How does a helical binder grip a surface where greasy side chains lie among acids and exposed backbone? It must cover the nonpolar parts without stranding polar groups. Our target is a bacterial GAF domain-containing protein. All structures and outcomes here come from computation, not experiment.

Target: MELNAIAAHHAAITQKLNQIATDSGLHSLLVMQSMPNEMVVFAANTQEIYSPGDAGPKSNQAGCHELYCERVIDTNQPLLVGDARTDAEWQGNEDLVKFDLGTYYGVPIHCQGQAVGTVCALNRSPVDFHQGRPSVVEQIDALRAEIEALLHQESAR

Starting binder: SLDIFLKIKREILRRKLRRLARKAKKYGIKDVEKSAEFFLIMLDIAAADAKEQARELGIDEREAEKVLWEKFEKRAERLVERFDEAIKKQ

This is the structural model for those sequences.
Amino acid sequence: MELNAIAAHHAAITQKLNQIATDSGLHSLLVMQSMPNEMVVFAANTQEIYSPGDAGPKSNQAGCHELYCERVIDTNQPLLVGDARTDAEWQGNEDLVKFDLGTYYGVPIHCQGQAVGTVCALNRSPVDFHQGRPSVVEQIDALRAEIEALLHQESAR
Amino acid sequence: SLDIFLKIKREILRRKLRRLARKAKKYGIKDVEKSAEFFLIMLDIAAADAKEQARELGIDEREAEKVLWEKFEKRAERLVERFDEAIKKQ
Repeated sequence: MELNAIAAHHAAITQKLNQIATDSGLHSLLVMQSMPNEMVVFAANTQEIYSPGDAGPKSNQAGCHELYCERVIDTNQPLLVGDARTDAEWQGNEDLVKFDLGTYYGVPIHCQGQAVGTVCALNRSPVDFHQGRPSVVEQIDALRAEIEALLHQESAR
Repeated sequence: SLDIFLKIKREILRRKLRRLARKAKKYGIKDVEKSAEFFLIMLDIAAADAKEQARELGIDEREAEKVLWEKFEKRAERLVERFDEAIKKQ
């Protein structure tokens, strides 16, 4: 099941992304849909780089480097990249190279035991995602749980 | 007018994506079918979001919509190319 199953909740999800961004000062808060050959923006806070429907090719496409969210999908684990500029693993990553977005935290969204998308944050400057009350980690995890509950409700129909 | 032009562009995109999704389903090209169906749903969501973001950022809503449809046209063209590539391998 894909995030289009909860399209009716898109405005509410966007409002929560905006709230997290406003409270934390982070550049991007995104919900991403995993597709076979690309990661697609389902929802985004208000900023100038990402908007719904934008897509980035996965590393299974010729000449394309691994995306942060691609790693989250493939490992089915949270990813924290403190500063990609100092991490050889992330050299050539498009978000870093094109947009200077070198700081990332993301978690997988599960539906029926599969990672179908991500909830994530990106920033140009390093941040402590665990700082604050609630922290960005806690807020992202809560939003992931809400999205998973919505997906579960749609799968029971 | 530009308003009418943008409405027509949106409906052309909708019909193209719907036709592509149906065609990909018929030929068993699952990745194209899945992507076309997802972008079909995203058309109306992206349009509403672009309008809201343009207002919040203080940019022209009609220009934002024009850029949006240019992006979606490129996505649709890429999906058609992927479909054609998949058919050649069958």

Each step mutates the baseline, the best binder so far.

## Step 1: positions 28 and 38

Consider G28->E with F38->R. Does predicted binding rise, fall or hold? It falls sharply, so the baseline stays. Loop position 28 makes no steady contact either way. On helix 2, F38 lies against target N4, Q33, M35, V40 and F42. Arginine hydrogen-bonds to Q33 but leaves V40 and F42, suggesting that a charge suits this greasy patch poorly.

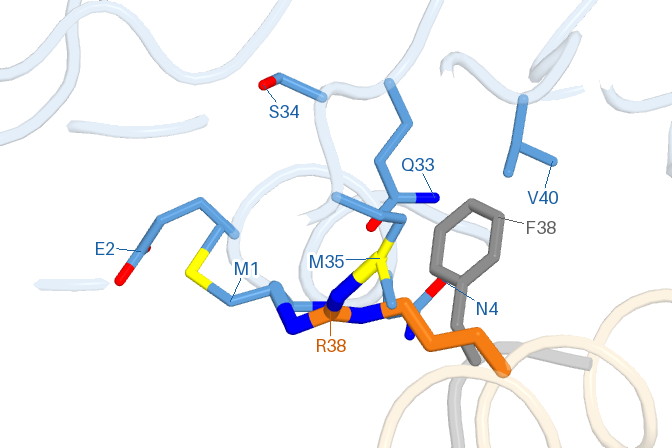
F38->R near target N4, Q33, M35 and V40, with the old side chain gray, the new orange and the target blue. Each close-up shows one of several predicted models, with close polar atoms joined by dashes; a bond that most other predictions lack is treated as absent in the text.

## Step 2: positions 72 and 82

Do F72->L and R82->M sacrifice binding strength? No, predicted strength improves, and both enter the baseline. On helix 3, leucine rests on target G53 as phenylalanine did, while methionine, like arginine, only grazes target N37, E38 and Q61. Binder M42 now reaches G53 too, so the smaller leucine may let the helices settle.

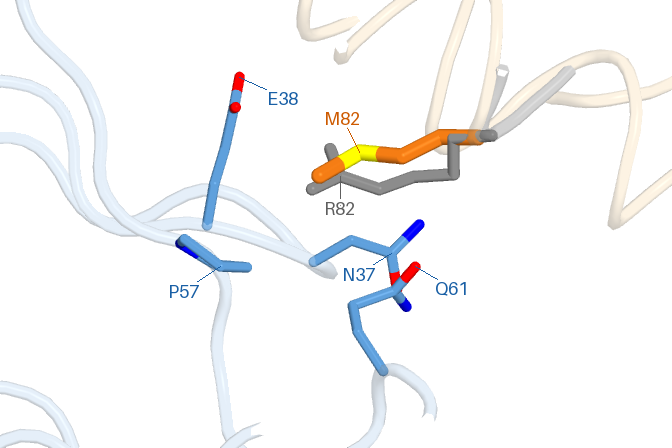
R82->M near target N37, E38, P57 and Q61, with the old binder overlaid on the new pose.

## Step 3: positions 78 and 82

Would R78->V and M82->N be worth keeping? No, predicted binding declines. Valine cannot make R78's hydrogen bond to the backbone of target A55, and asparagine loses methionine's light contacts. Both are probably too short.

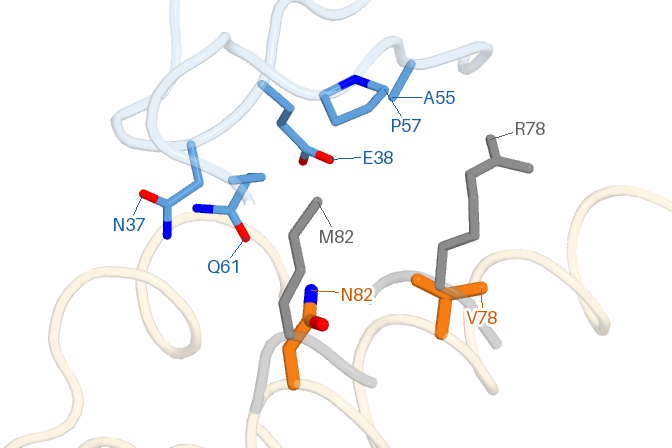
R78->V and M82->N near target N37, E38, A55, P57 and Q61.

## Step 4: positions 49 and 68

Take D49->E with L68->K. Which way does predicted binding move? Up, and both are carried forward. The longer glutamate keeps target P52 and adds H10. Where leucine only brushed the target's S51 and P52, lysine hydrogen-bonds to their backbone and the S51 hydroxyl, and forms a salt bridge with target D54. Binder Q53 also gains backbone hydrogen bonds to target N45 and Y50. Either mutation could be responsible.

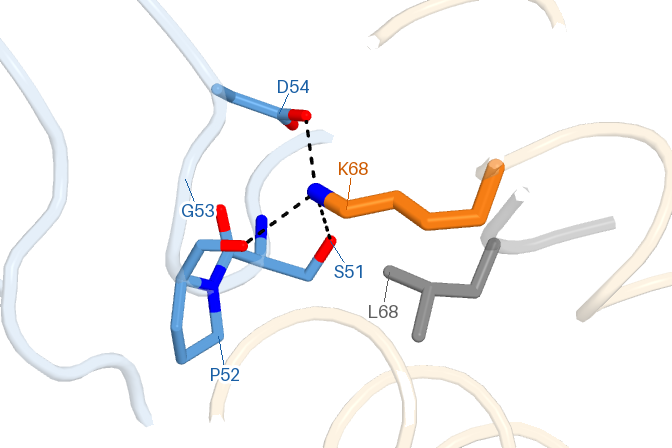
L68->K near target S51, P52, G53 and D54.

## Step 5: positions 41 and 71

Do I41->A and K71->R cost binding strength? No, it is predicted to improve, and both join the baseline. Alanine still touches target N4, with less bulk. Arginine keeps the salt bridge to target D54 and adds a hydrogen bond to S51, as its broad charged tip allows. We cannot yet divide the credit.

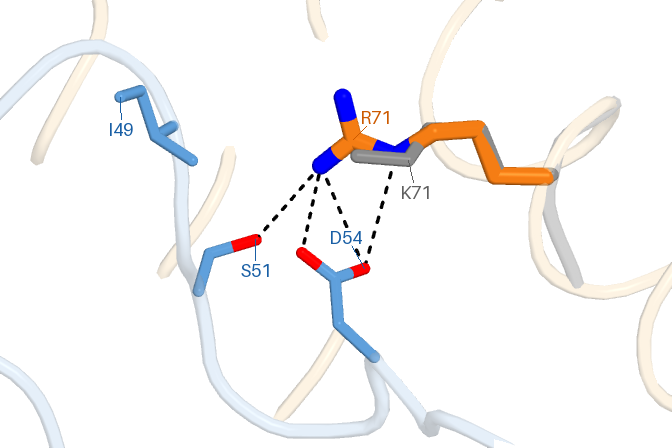
K71->R near target I49, S51 and D54.

## Step 6: positions 34 and 53

If we adopt K34->L and Q53->D, are they worth keeping? No, predicted binding drops steeply, and the model cannot place the binder reliably. Leucine cannot form K34's salt bridge with target E2. Aspartate is shorter than Q53 and cannot donate hydrogen bonds to the target backbone. These are plausible causes only.

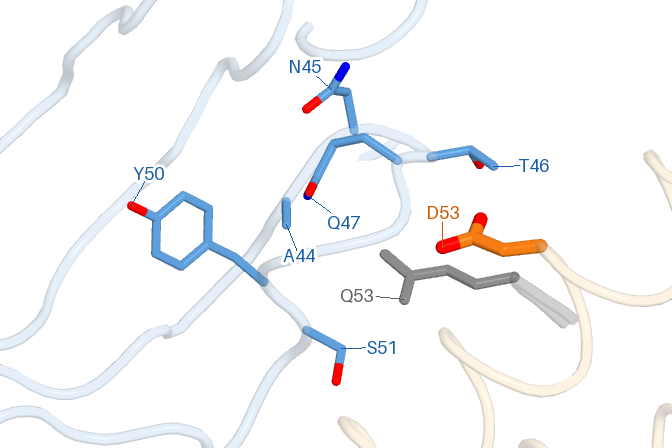
Q53->D near target N45, T46, Y50 and S51, with the variant overlaid on the earlier pose.

## Step 7: positions 31 and 79

Consider D31->N with L79->F. Do they raise, lower or preserve predicted binding? They lower it greatly, with no trustworthy pose, and are dropped. In the baseline, D31 leans on target P36 and L79 skims target E38. Such modest contacts do not explain the result.

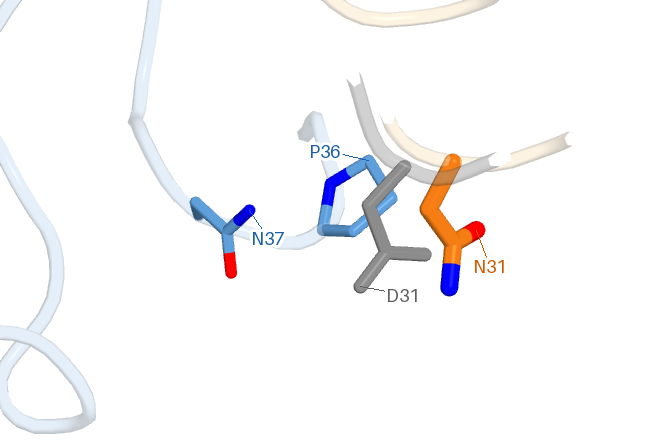
D31->N near target P36 and N37, with the variant overlaid on the earlier pose.

## Step 8: positions 45 and 72

Do I45->Y and L72->F sacrifice strength? Yes, the predicted loss is large, and we keep neither. Isoleucine spans target H10 and P52, whereas tyrosine holds only H10. F72 still meets target G53, but binder Q53 loses target Y50 and S51. The added bulk may shift the helices.

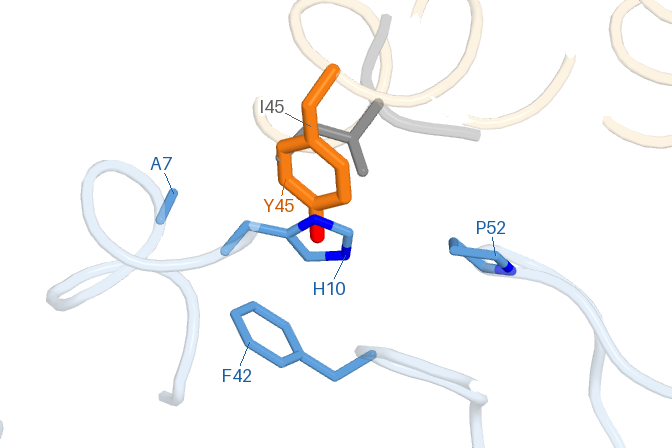
I45->Y near target A7, H10, F42 and P52.

## Step 9: positions 68 and 82

Would K68->L and M82->R be worth adopting? Not especially; predicted binding barely changes, and the baseline stands. Leucine gives up lysine's bonds to target S51, P52 and D54, while arginine sits more loosely against target N37 and Q61. Those bonds seem dispensable, hinting that E49 mattered in step 4.

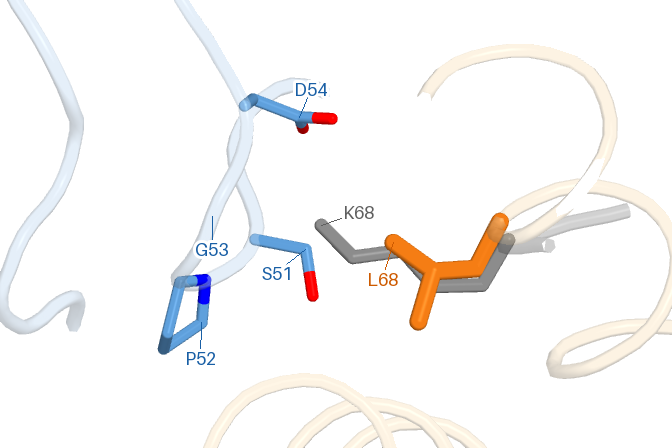
K68->L near target S51, P52, G53 and D54.

## Step 10: positions 46 and 79

Now take A46->L with L79->V. What happens to predicted binding? It falls far, so both are discarded. Leucine presses on target P52, which alanine only grazed, and valine loses touch with target E38. Binder I45 leaves P52, and binder F38 leaves target E2 and N4. Perhaps the new contact displaces better ones.

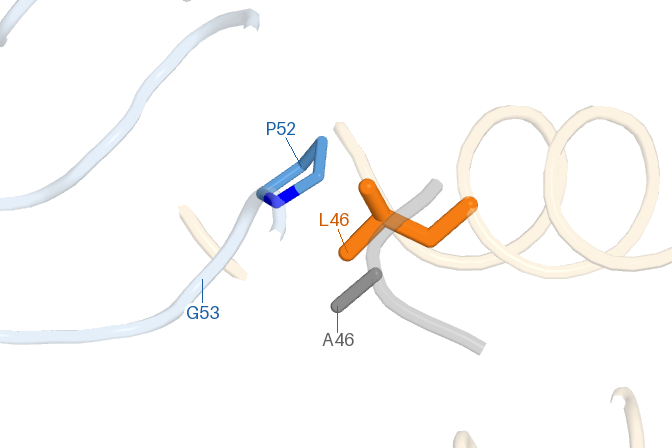
A46->L near target P52 and G53.

## Step 11: positions 49 and 57

Do E49->S and L57->E give up strength? Yes, predicted binding weakens, and the baseline stays. Serine keeps target P52 but no longer reaches H10. L57 lies against target T46 and E48; glutamate loses both, possibly repelled by E48. Binder Q53's backbone bonds also disappear.

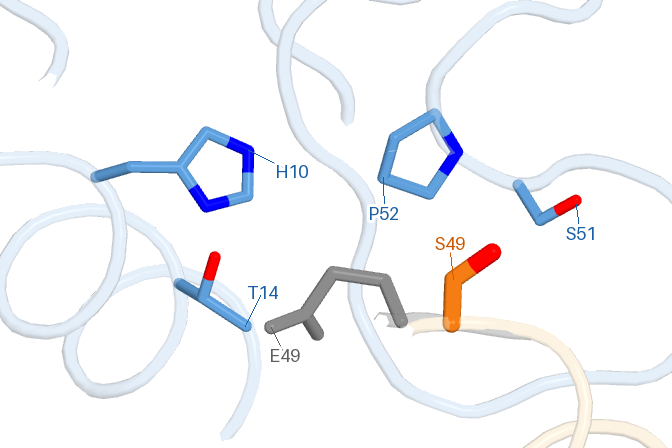
E49->S near target H10, T14, S51 and P52.

## Step 12: positions 57 and 68

Would L57->E be worth keeping alongside K68->A? No, predicted binding declines severely. E57 only skims target T46, Q53's backbone bonds vanish again, and alanine loses all of lysine's contacts. Since leucine was tolerated at 68, side-chain size may matter more there than charge.

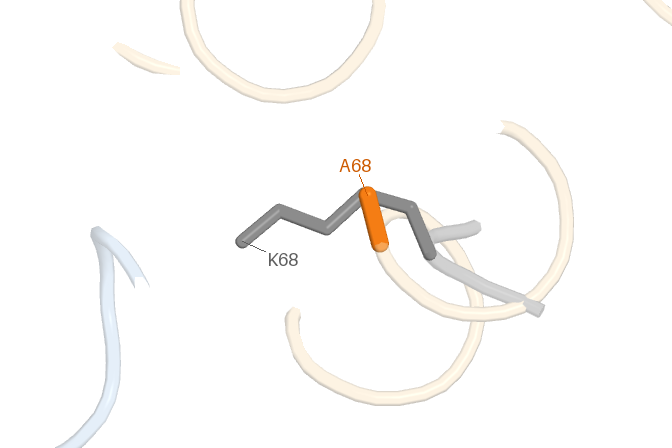
K68->A, with the old binder overlaid on the new pose and no target residue close enough to draw.

## Step 13: positions 46 and 78

Consider A46->V with R78->K. Does predicted binding rise, fall or hold? It falls, and neither is kept. Valine, like leucine earlier, moves onto target P52 while binder contacts elsewhere rearrange. Lysine retains the charge but loses the bond to target A55, suggesting that arginine's reach matters.

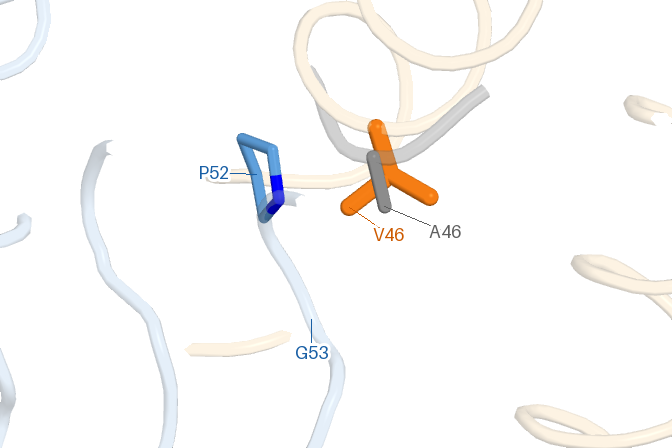
A46->V near target P52 and G53.

## Step 14: positions 49 and 71

Do E49->H and R71->F sacrifice strength? Yes, heavily in the prediction, so the baseline stands. Histidine trades target H10 for S51 and a backbone bond to A44. Phenylalanine lies against target D54 without balancing its charge and loses the S51 hydrogen bond, probably a costly exchange.

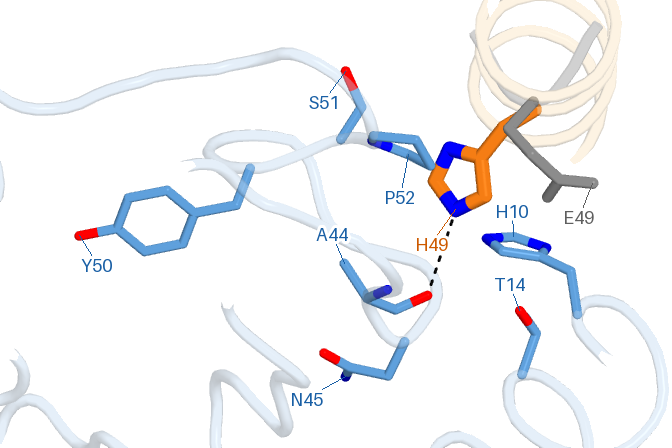
E49->H near target H10, A44, S51 and P52.

## Step 15: positions 38 and 53

Would F38->R and Q53->R be worth keeping? No, predicted binding drops sharply. R38 holds none of phenylalanine's contacts. R53 leaves target N45, Y50 and S51 for V40, G53 and a salt bridge with target E38. So distant a move suggests that the whole binder has shifted.

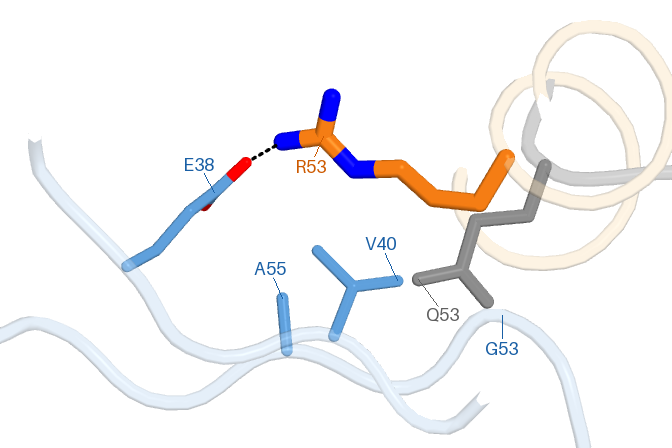
Q53->R near target E38, V40, G53 and A55, with the old binder overlaid on the new pose.

## Step 16: positions 71 and 82

Consider R71->K with M82->R. Do they raise, lower or preserve predicted binding? They roughly preserve it, and the baseline remains. Lysine keeps target D54 but loses S51, while R82 adds a hydrogen bond to target Q61. These may offset each other, or A41 may have supplied the gain in step 5.

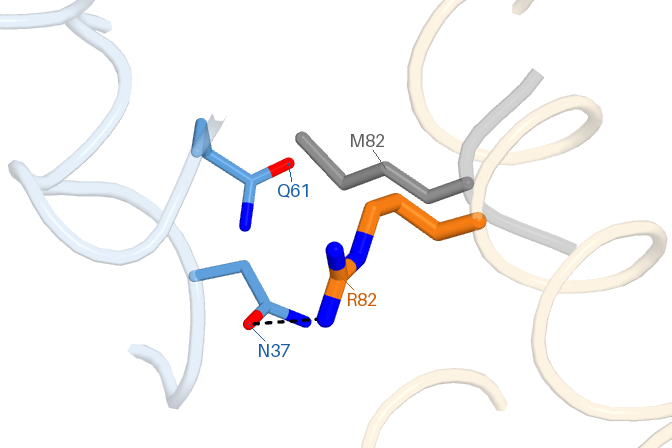
M82->R near target N37 and Q61.

## What does this target want?

The best design comes from step 5 and carries I41->A, D49->E, L68->K, K71->R, F72->L and R82->M. It is predicted to bind far better than the start, with a confidently modelled interface.

Final binder: SLDIFLKIKREILRRKLRRLARKAKKYGIKDVEKSAEFFLAMLDIAAAEAKEQARELGIDEREAEKVKWERLEKRAERLVEMFDEAIKKQ

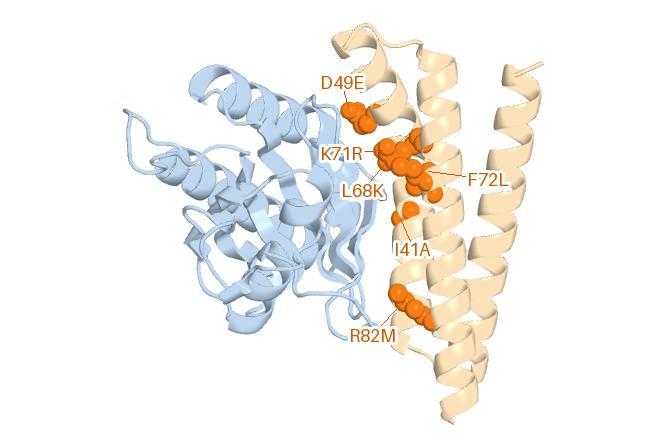
The final complex, with the target pale blue, the binder pale orange and side chains that differ from the start as orange spheres.

Mutations came in pairs, so each preference is an inference. On helix 2, the predictions favor aromatic F38 over target M35 and V40, small residues at 41 and 46, and I45 and E49 spanning target H10 and P52. They also favor Q53 donating hydrogen bonds to the target backbone, nonpolar L57 beside target T46 and E48, and K34 opposite target E2.

On helix 3, they favor a positive charge at 71 facing target D54, leucine at 72 over target G53, and R78 reaching the backbone of target A55. Binder R75, never varied, pairs with target E38. Position 68 accepts lysine or leucine, and 82 methionine or arginine.

What should we avoid? The predictions argue against a charge at 38, an acid at 57, extra bulk at 45 or 46, and short side chains at 49, 68 or 78.